A methionine on one of the target's helices, just ahead of a loop bearing two leucines, was the landmark of this site. The target was a response regulatory domain-containing protein from a Bdellovibrio species, and its partner was a 71-residue minibinder. Every structure and outcome here was computed, and none has been tested by experiment.

The target sequence was: MRLLLIDDNSEILSALKDYCLSMNLASFITTANSGREALGFCSSQDFDGIICDFEMPELDGITVFILMKEMLLKMPPFIIFSGNVEIAKHMAQEKNLDIHALINKPHFEQLTDALKDIKSQKGMKD

The binder began as: MEIIVEEISLEEFLKRFGLDELDLPAGSVKIFIDYDEDTNILYPYRVKRFPSGEVEVREFRVKAKSRRRRR

That methionine was Met71, and the binder met it with Ile31, Pro44, Arg46 and Phe60 from its second, third and fourth strands. Elsewhere, the binder's Ile33, Tyr35 and Leu42 lay against the target's Arg36, while its C-terminal loop ran past the target's Glu58 and Asp60. Each design was compared with the baseline, the best one up to that point.

We begin with Y35E, which was predicted to give the target a looser partner. On the second strand, Tyr35 had rested against the target's Arg36. Glutamate formed a salt bridge with that arginine, but also came close to the target's Glu58. Repulsion and the loss of aromatic packing probably outweighed the new ion pair.

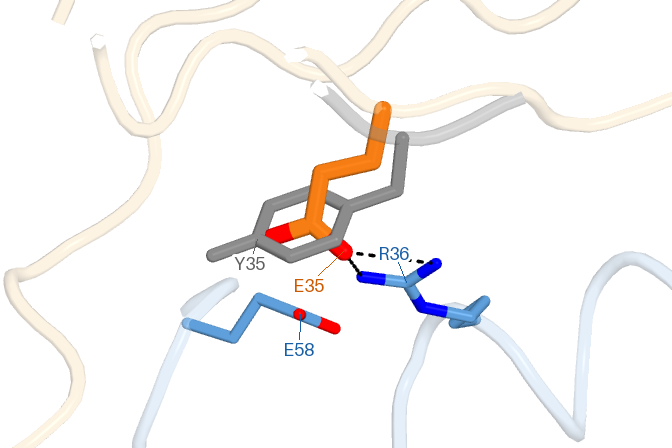
Y35E is shown near the target's Arg36 and Glu58, with the old side chain gray, the new one orange and target residues blue. Throughout, dashed lines are the polar contacts of just the one model drawn; the text follows the consensus of the predictions, so the two can differ.

Binding-wise, the F60I variant was severely impaired in the prediction. From the fourth strand, Phe60 had covered the target's Leu67, Glu70 and Met71, and with isoleucine the binder could not be placed reliably. Both residues are hydrophobic, so the ring's breadth and flat shape seemed to matter.

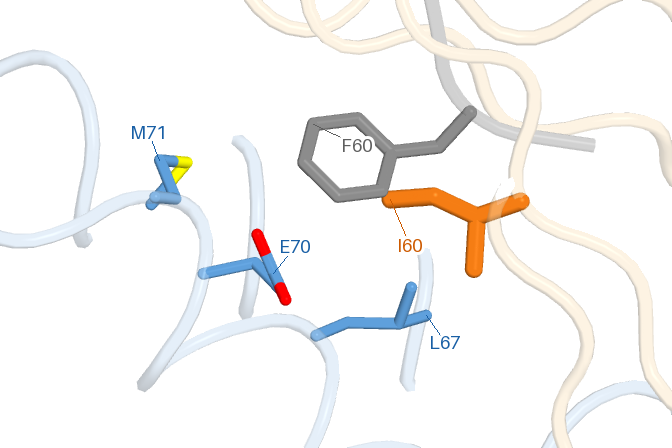
F60I is shown with the target's Leu67, Glu70 and Met71.

K48N/A64L appeared beneficial to predicted binding, and the pair became the baseline. In the C-terminal loop, Ala64 had touched only the target's Glu58, whereas leucine also reached Leu59, taking over that contact from the binder's Leu42. On the third strand, Asn48 gave up the lysine's contact with the target's Leu73. The added hydrophobic reach was a plausible explanation, though the edits were not separated.

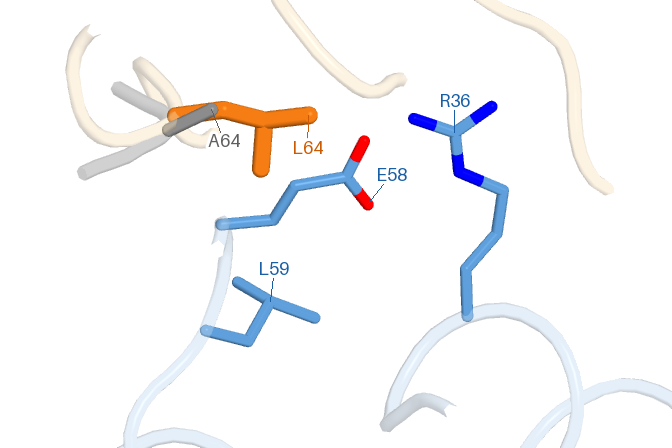
A64L is shown with the target's Arg36, Glu58 and Leu59.

When V29T/R70S was set against the baseline, its computed binding was inferior. On the second strand, Thr29 leaned on the target's Leu73 as valine had, and position 70, in the binder's tail, had no lasting contact either way. The binder's Ile31 lost its backbone hydrogen bond to the target's Ser43, but neither edit could be singled out as the cause.

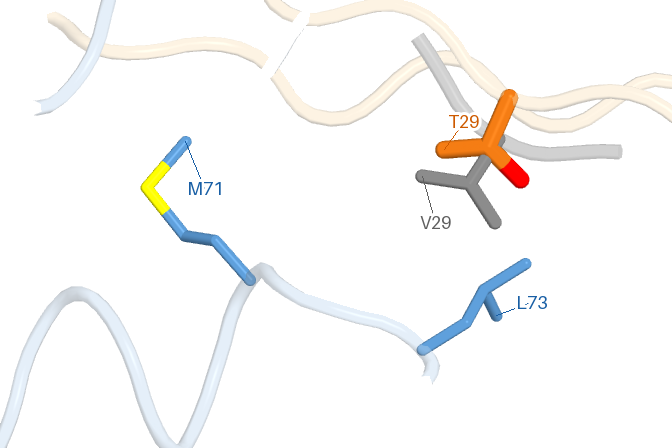
V29T is shown with the target's Met71 and Leu73.

The V29T/R46A variant was predicted to be a stronger binder than the baseline. This time Thr29 nestled against the target's Leu72 and hydrogen-bonded to the backbone of Leu73. On the third strand, Ala46 kept the arginine's contact with the target's Met71 but lost its hydrogen bond to that residue's backbone. The binder's Asn48 now supplied such a bond, and both it and Phe50 met Leu73. Removing a long side chain may have let these neighbors settle closer. Both edits were carried forward.

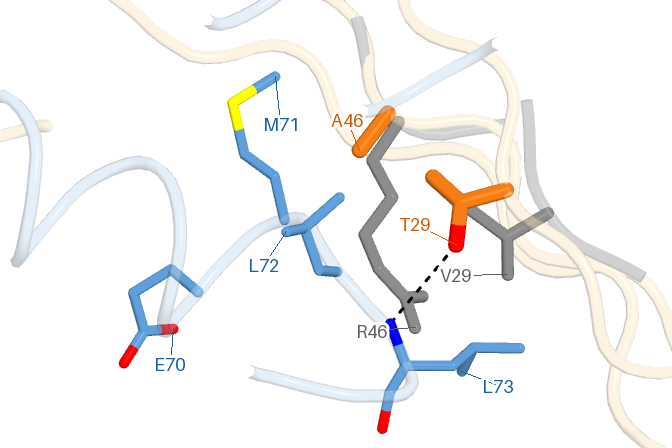
V29T/R46A is shown with the target's Glu70, Met71, Leu72 and Leu73.

Here F60N/L64V sharply lowered predicted binding, leaving no trustworthy arrangement of the complex. A small polar side chain replaced the ring over the target's Glu70 and Met71, and a shorter one replaced the leucine against Glu58 and Leu59. Either loss of packing could have contributed.

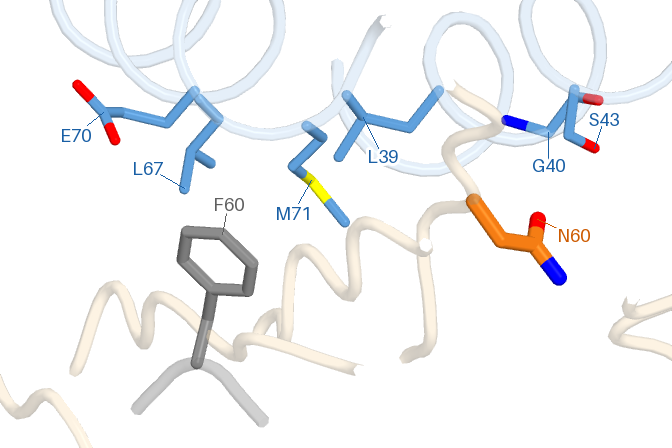
F60N is shown on the earlier design's pose, with the target's Leu39, Gly40, Ser43, Leu67, Glu70 and Met71.

With L42F/F60G built in, the binder was expected to be a far looser partner, and its position became uncertain. The third strand's Leu42, which had lain against the target's Arg36, grew bulkier, while glycine left no side chain to cover Glu70 and Met71. Given F60I, losing the ring may have been enough, although the two edits were confounded.

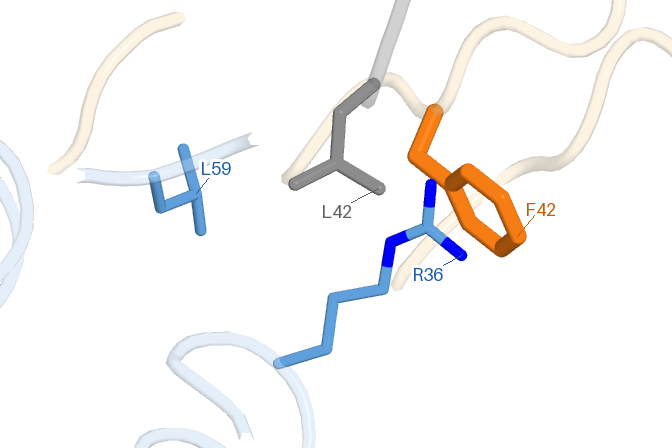
L42F is shown on the earlier design's pose, with the target's Arg36 and Leu59.

For I33P/Y45F, modelled binding was badly impaired. Ile33 had lain across the target's Arg36 and Leu39, and proline held neither. On the third strand, Tyr45 had only grazed the target's Met71, and phenylalanine made no persistent contact. Proline was the likelier culprit, since it lacks the backbone NH that strands use for pairing.

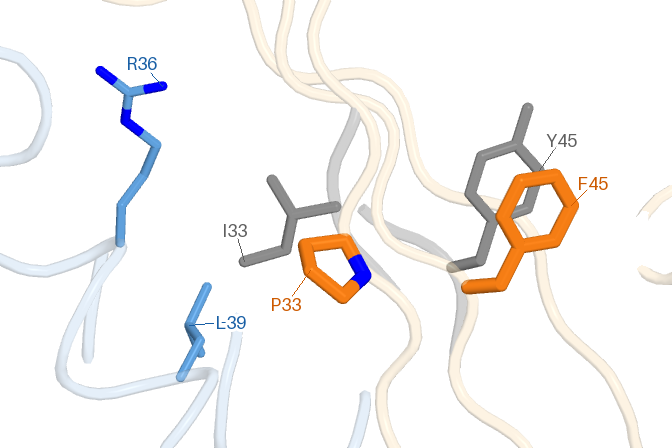
I33P/Y45F is shown with the target's Arg36 and Leu39.

V62W/K65H appeared highly detrimental to predicted binding, and no dependable pose emerged. Val62, on the fourth strand, had sat against the target's Leu67. The loop residue Lys65 had made a backbone hydrogen bond with the target's Glu58 and a salt bridge with Asp60. Tryptophan may have crowded the interface, and histidine is shorter than lysine and usually uncharged.

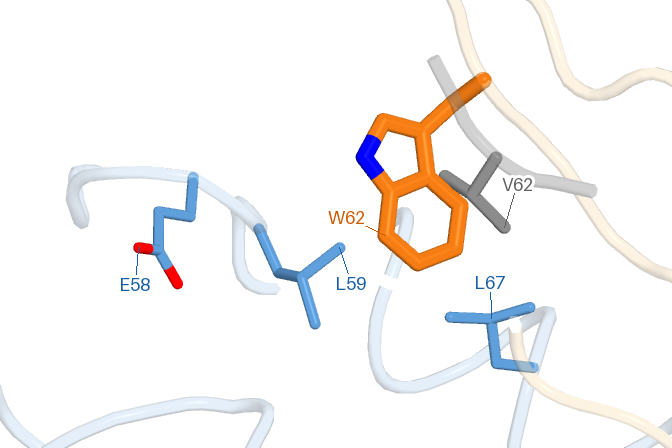
V62W is shown with the target's Glu58, Leu59 and Leu67.

Set against the baseline, P44Q/R49G was far inferior in computed binding and could not be docked with confidence. Both edits fell on the third strand, where Pro44 had pressed on the target's Met71 and Arg49 had merely brushed Leu73. Glutamine brought a polar group to a hydrophobic contact, and glycine may have loosened the strand.

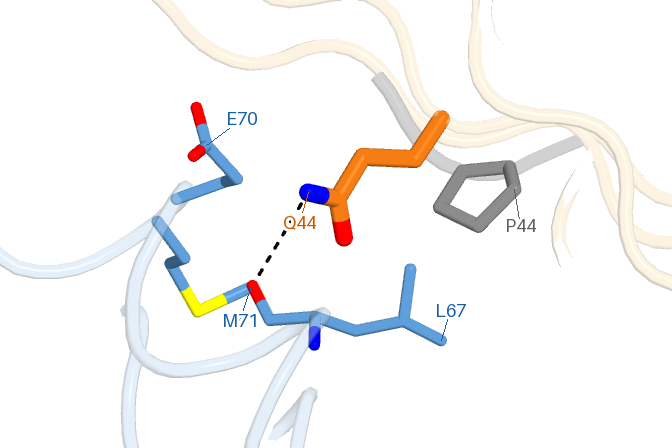
P44Q is shown with the target's Leu67, Glu70 and Met71.

The L42Y variant was predicted to be a weaker binder than the baseline. Tyrosine kept the leucine's contact with the target's Arg36 and added one with Leu59, so the contacts did not explain the decline. Perhaps the larger ring fitted awkwardly.

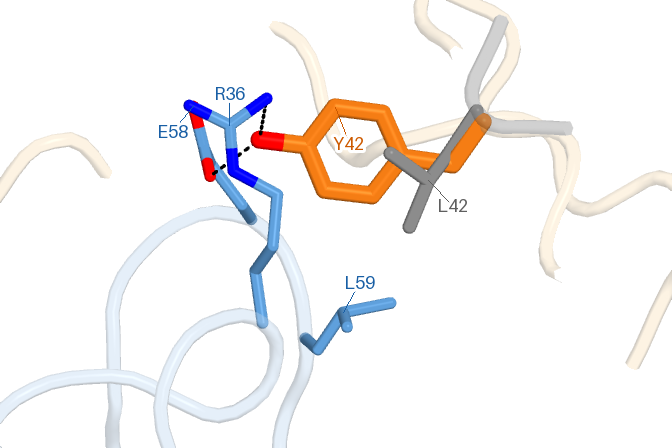
L42Y is shown with the target's Arg36, Glu58 and Leu59.

Y45V kept predicted binding about steady and was not adopted. Valine lost the tyrosine's glancing contact with the target's Met71, while the binder's Thr29 gained a backbone hydrogen bond with the target's Ser44. Position 45 seemed to contribute little, which added to the suspicion on proline in I33P/Y45F.

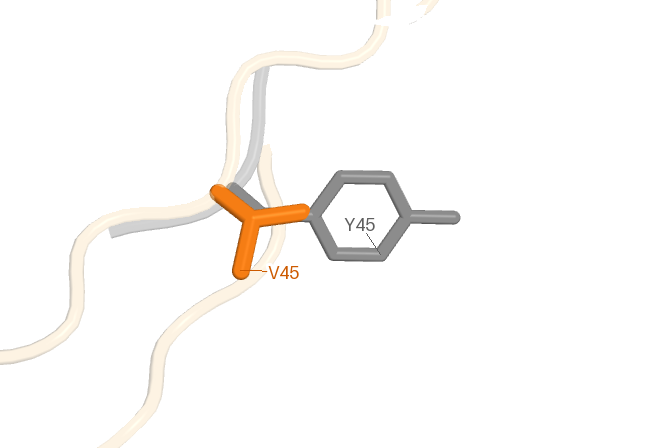
Y45V is shown with no target residue near enough to draw.

Engineering in L64E was expected to make the binder a much looser partner. Leucine had lain against the target's Glu58 and Leu59, but glutamate engaged neither, and the binder's Lys65 lost its salt bridge to Asp60. An acid was probably a poor match for a target loop that was both hydrophobic and acidic.

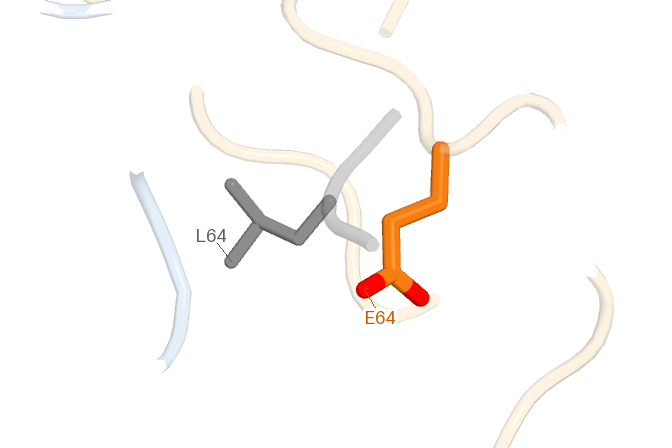
L64E is shown with the old binder laid onto the new pose and no target residue near enough to draw.

In modelled binding, the R49I variant was essentially unchanged, and the baseline stayed. Isoleucine skimmed the target's Leu73 as arginine had, and the binder's Lys65 regained contact with Glu58. Position 49 apparently did not need its charge.

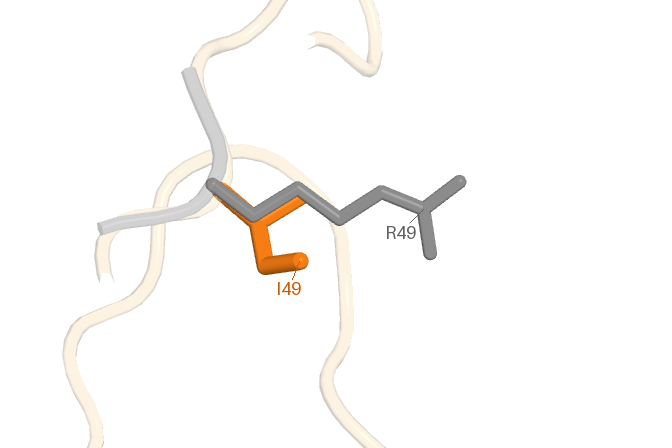
R49I is shown with no target residue near enough to draw.

N48V appeared very detrimental to predicted binding, with no credible placement of the binder. Asn48 had touched the target's Leu73 and hydrogen-bonded to the backbone of Met71. Valine's side chain cannot make that bond, which suggested that this spot needed a polar group despite its hydrophobic neighbors.

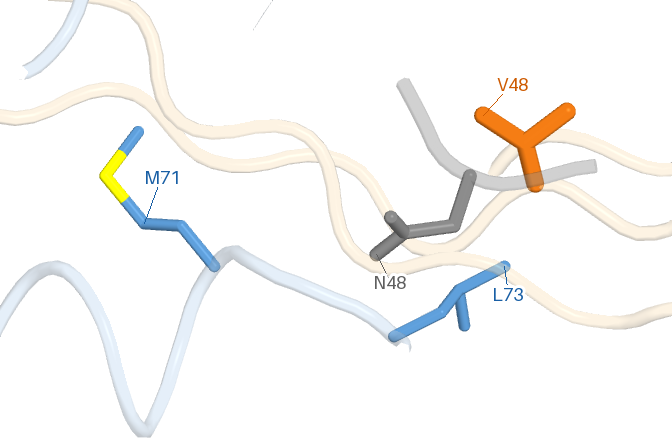
N48V is shown on the earlier design's pose, with the target's Met71 and Leu73.

Compared with the baseline, S28D/L64N was far inferior in computed binding. On the second strand, position 28 stayed at the fringe of the target's Leu73. Asn64 kept the target's Glu58 but let go of Leu59, and the salt bridge from the binder's Lys65 to Asp60 disappeared. The echo of L64E pointed to the missing leucine, although the aspartate could have contributed.

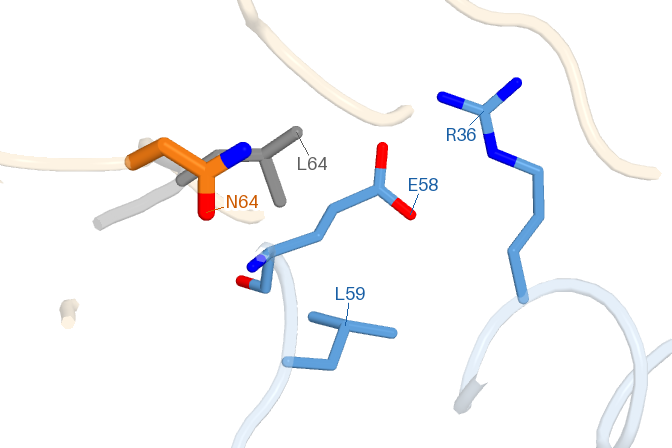
L64N is shown with the target's Arg36, Glu58 and Leu59.

The N48Q variant was modelled as a weaker binder than the baseline. Glutamine still touched the target's Leu73 but missed the hydrogen bond to Met71's backbone. The binder's Phe50 also lost Leu73, and its Arg58 lost a salt bridge to the target's Glu70. An amide alone was apparently insufficient, and asparagine's shorter reach seemed to place it better.

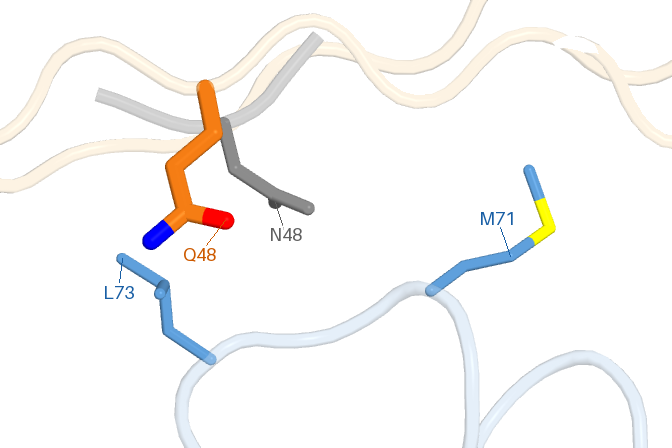
N48Q is shown with the target's Met71 and Leu73.

Here F50Y raised predicted binding and became the baseline. The third-strand ring stayed on the target's Leu73, and the new hydroxyl had no evident partner, so the benefit may have been indirect. The binder's Ile3 reached the target's Thr63, Thr29 gained a backbone hydrogen bond with Ser44, and Lys65 traded its Asp60 salt bridge for a hydrogen bond to Met56's backbone.

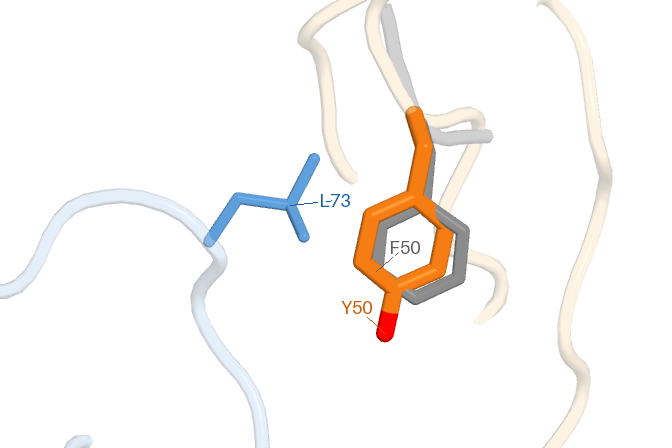
F50Y is shown with the target's Leu73.

With K30L/R70V introduced, the target was predicted to find a far looser partner, one with no well-defined pose. On the second strand, Lys30 had only just reached the target's Ser43 and Ser44, and the tail's Arg70 had no stable contact. Both edits removed positive charge, but the contacts did not account for so large a drop.

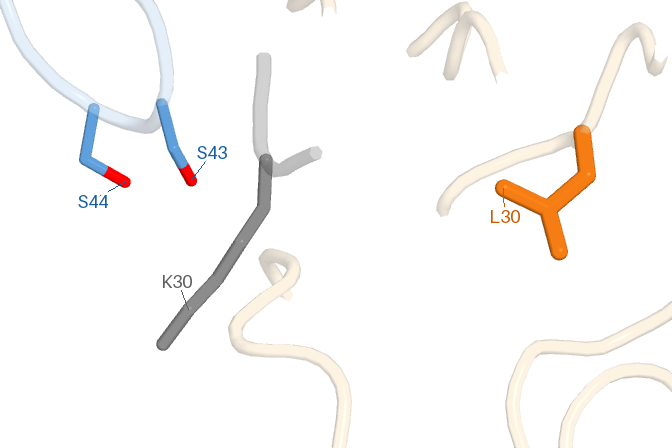
K30L is shown on the earlier design's pose, with the target's Ser43 and Ser44.

The best design overall therefore carried V29T/R46A/K48N/F50Y/A64L. It had a confidently modelled interface and was predicted to bind far better than the starting binder.

Its sequence was: MEIIVEEISLEEFLKRFGLDELDLPAGSTKIFIDYDEDTNILYPYAVNRYPSGEVEVREFRVKLKSRRRRR

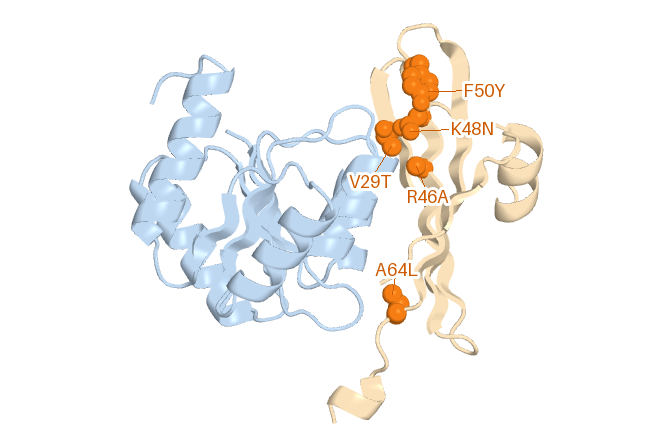
The final complex is shown with the target pale blue, the binder pale orange and the side chains that differ from the start as orange spheres.

So what did this target want? The predictions favored close hydrophobic packing around its Leu67 and Met71, led by the binder's Phe60 and supported by Ile31, Pro44 and Val62. Along the target's Met71 to Leu73, they favored Asn48 bonding to the backbone, Tyr50 against Leu73, and Thr29 together with a small Ala46. At the other end, they favored Leu64 against the target's Leu59, Lys65 along the neighboring backbone, and Ile33, Tyr35 and Leu42 around Arg36. Binder positions 45 and 49 tolerated the hydrophobic replacements that were tried alone.

The predictions argued against losing the ring at 60, placing acids at 35 or 64 near the target's Glu58, putting tyrosine at 42, and exchanging Asn48 for a longer or nonpolar residue. With less certainty, because these edits came in pairs, they also discouraged proline at 33, glutamine at 44, tryptophan at 62 and asparagine at 64. Above all, they favored well-fitted hydrophobic side chains, with polar groups placed where they could reach the target's backbone.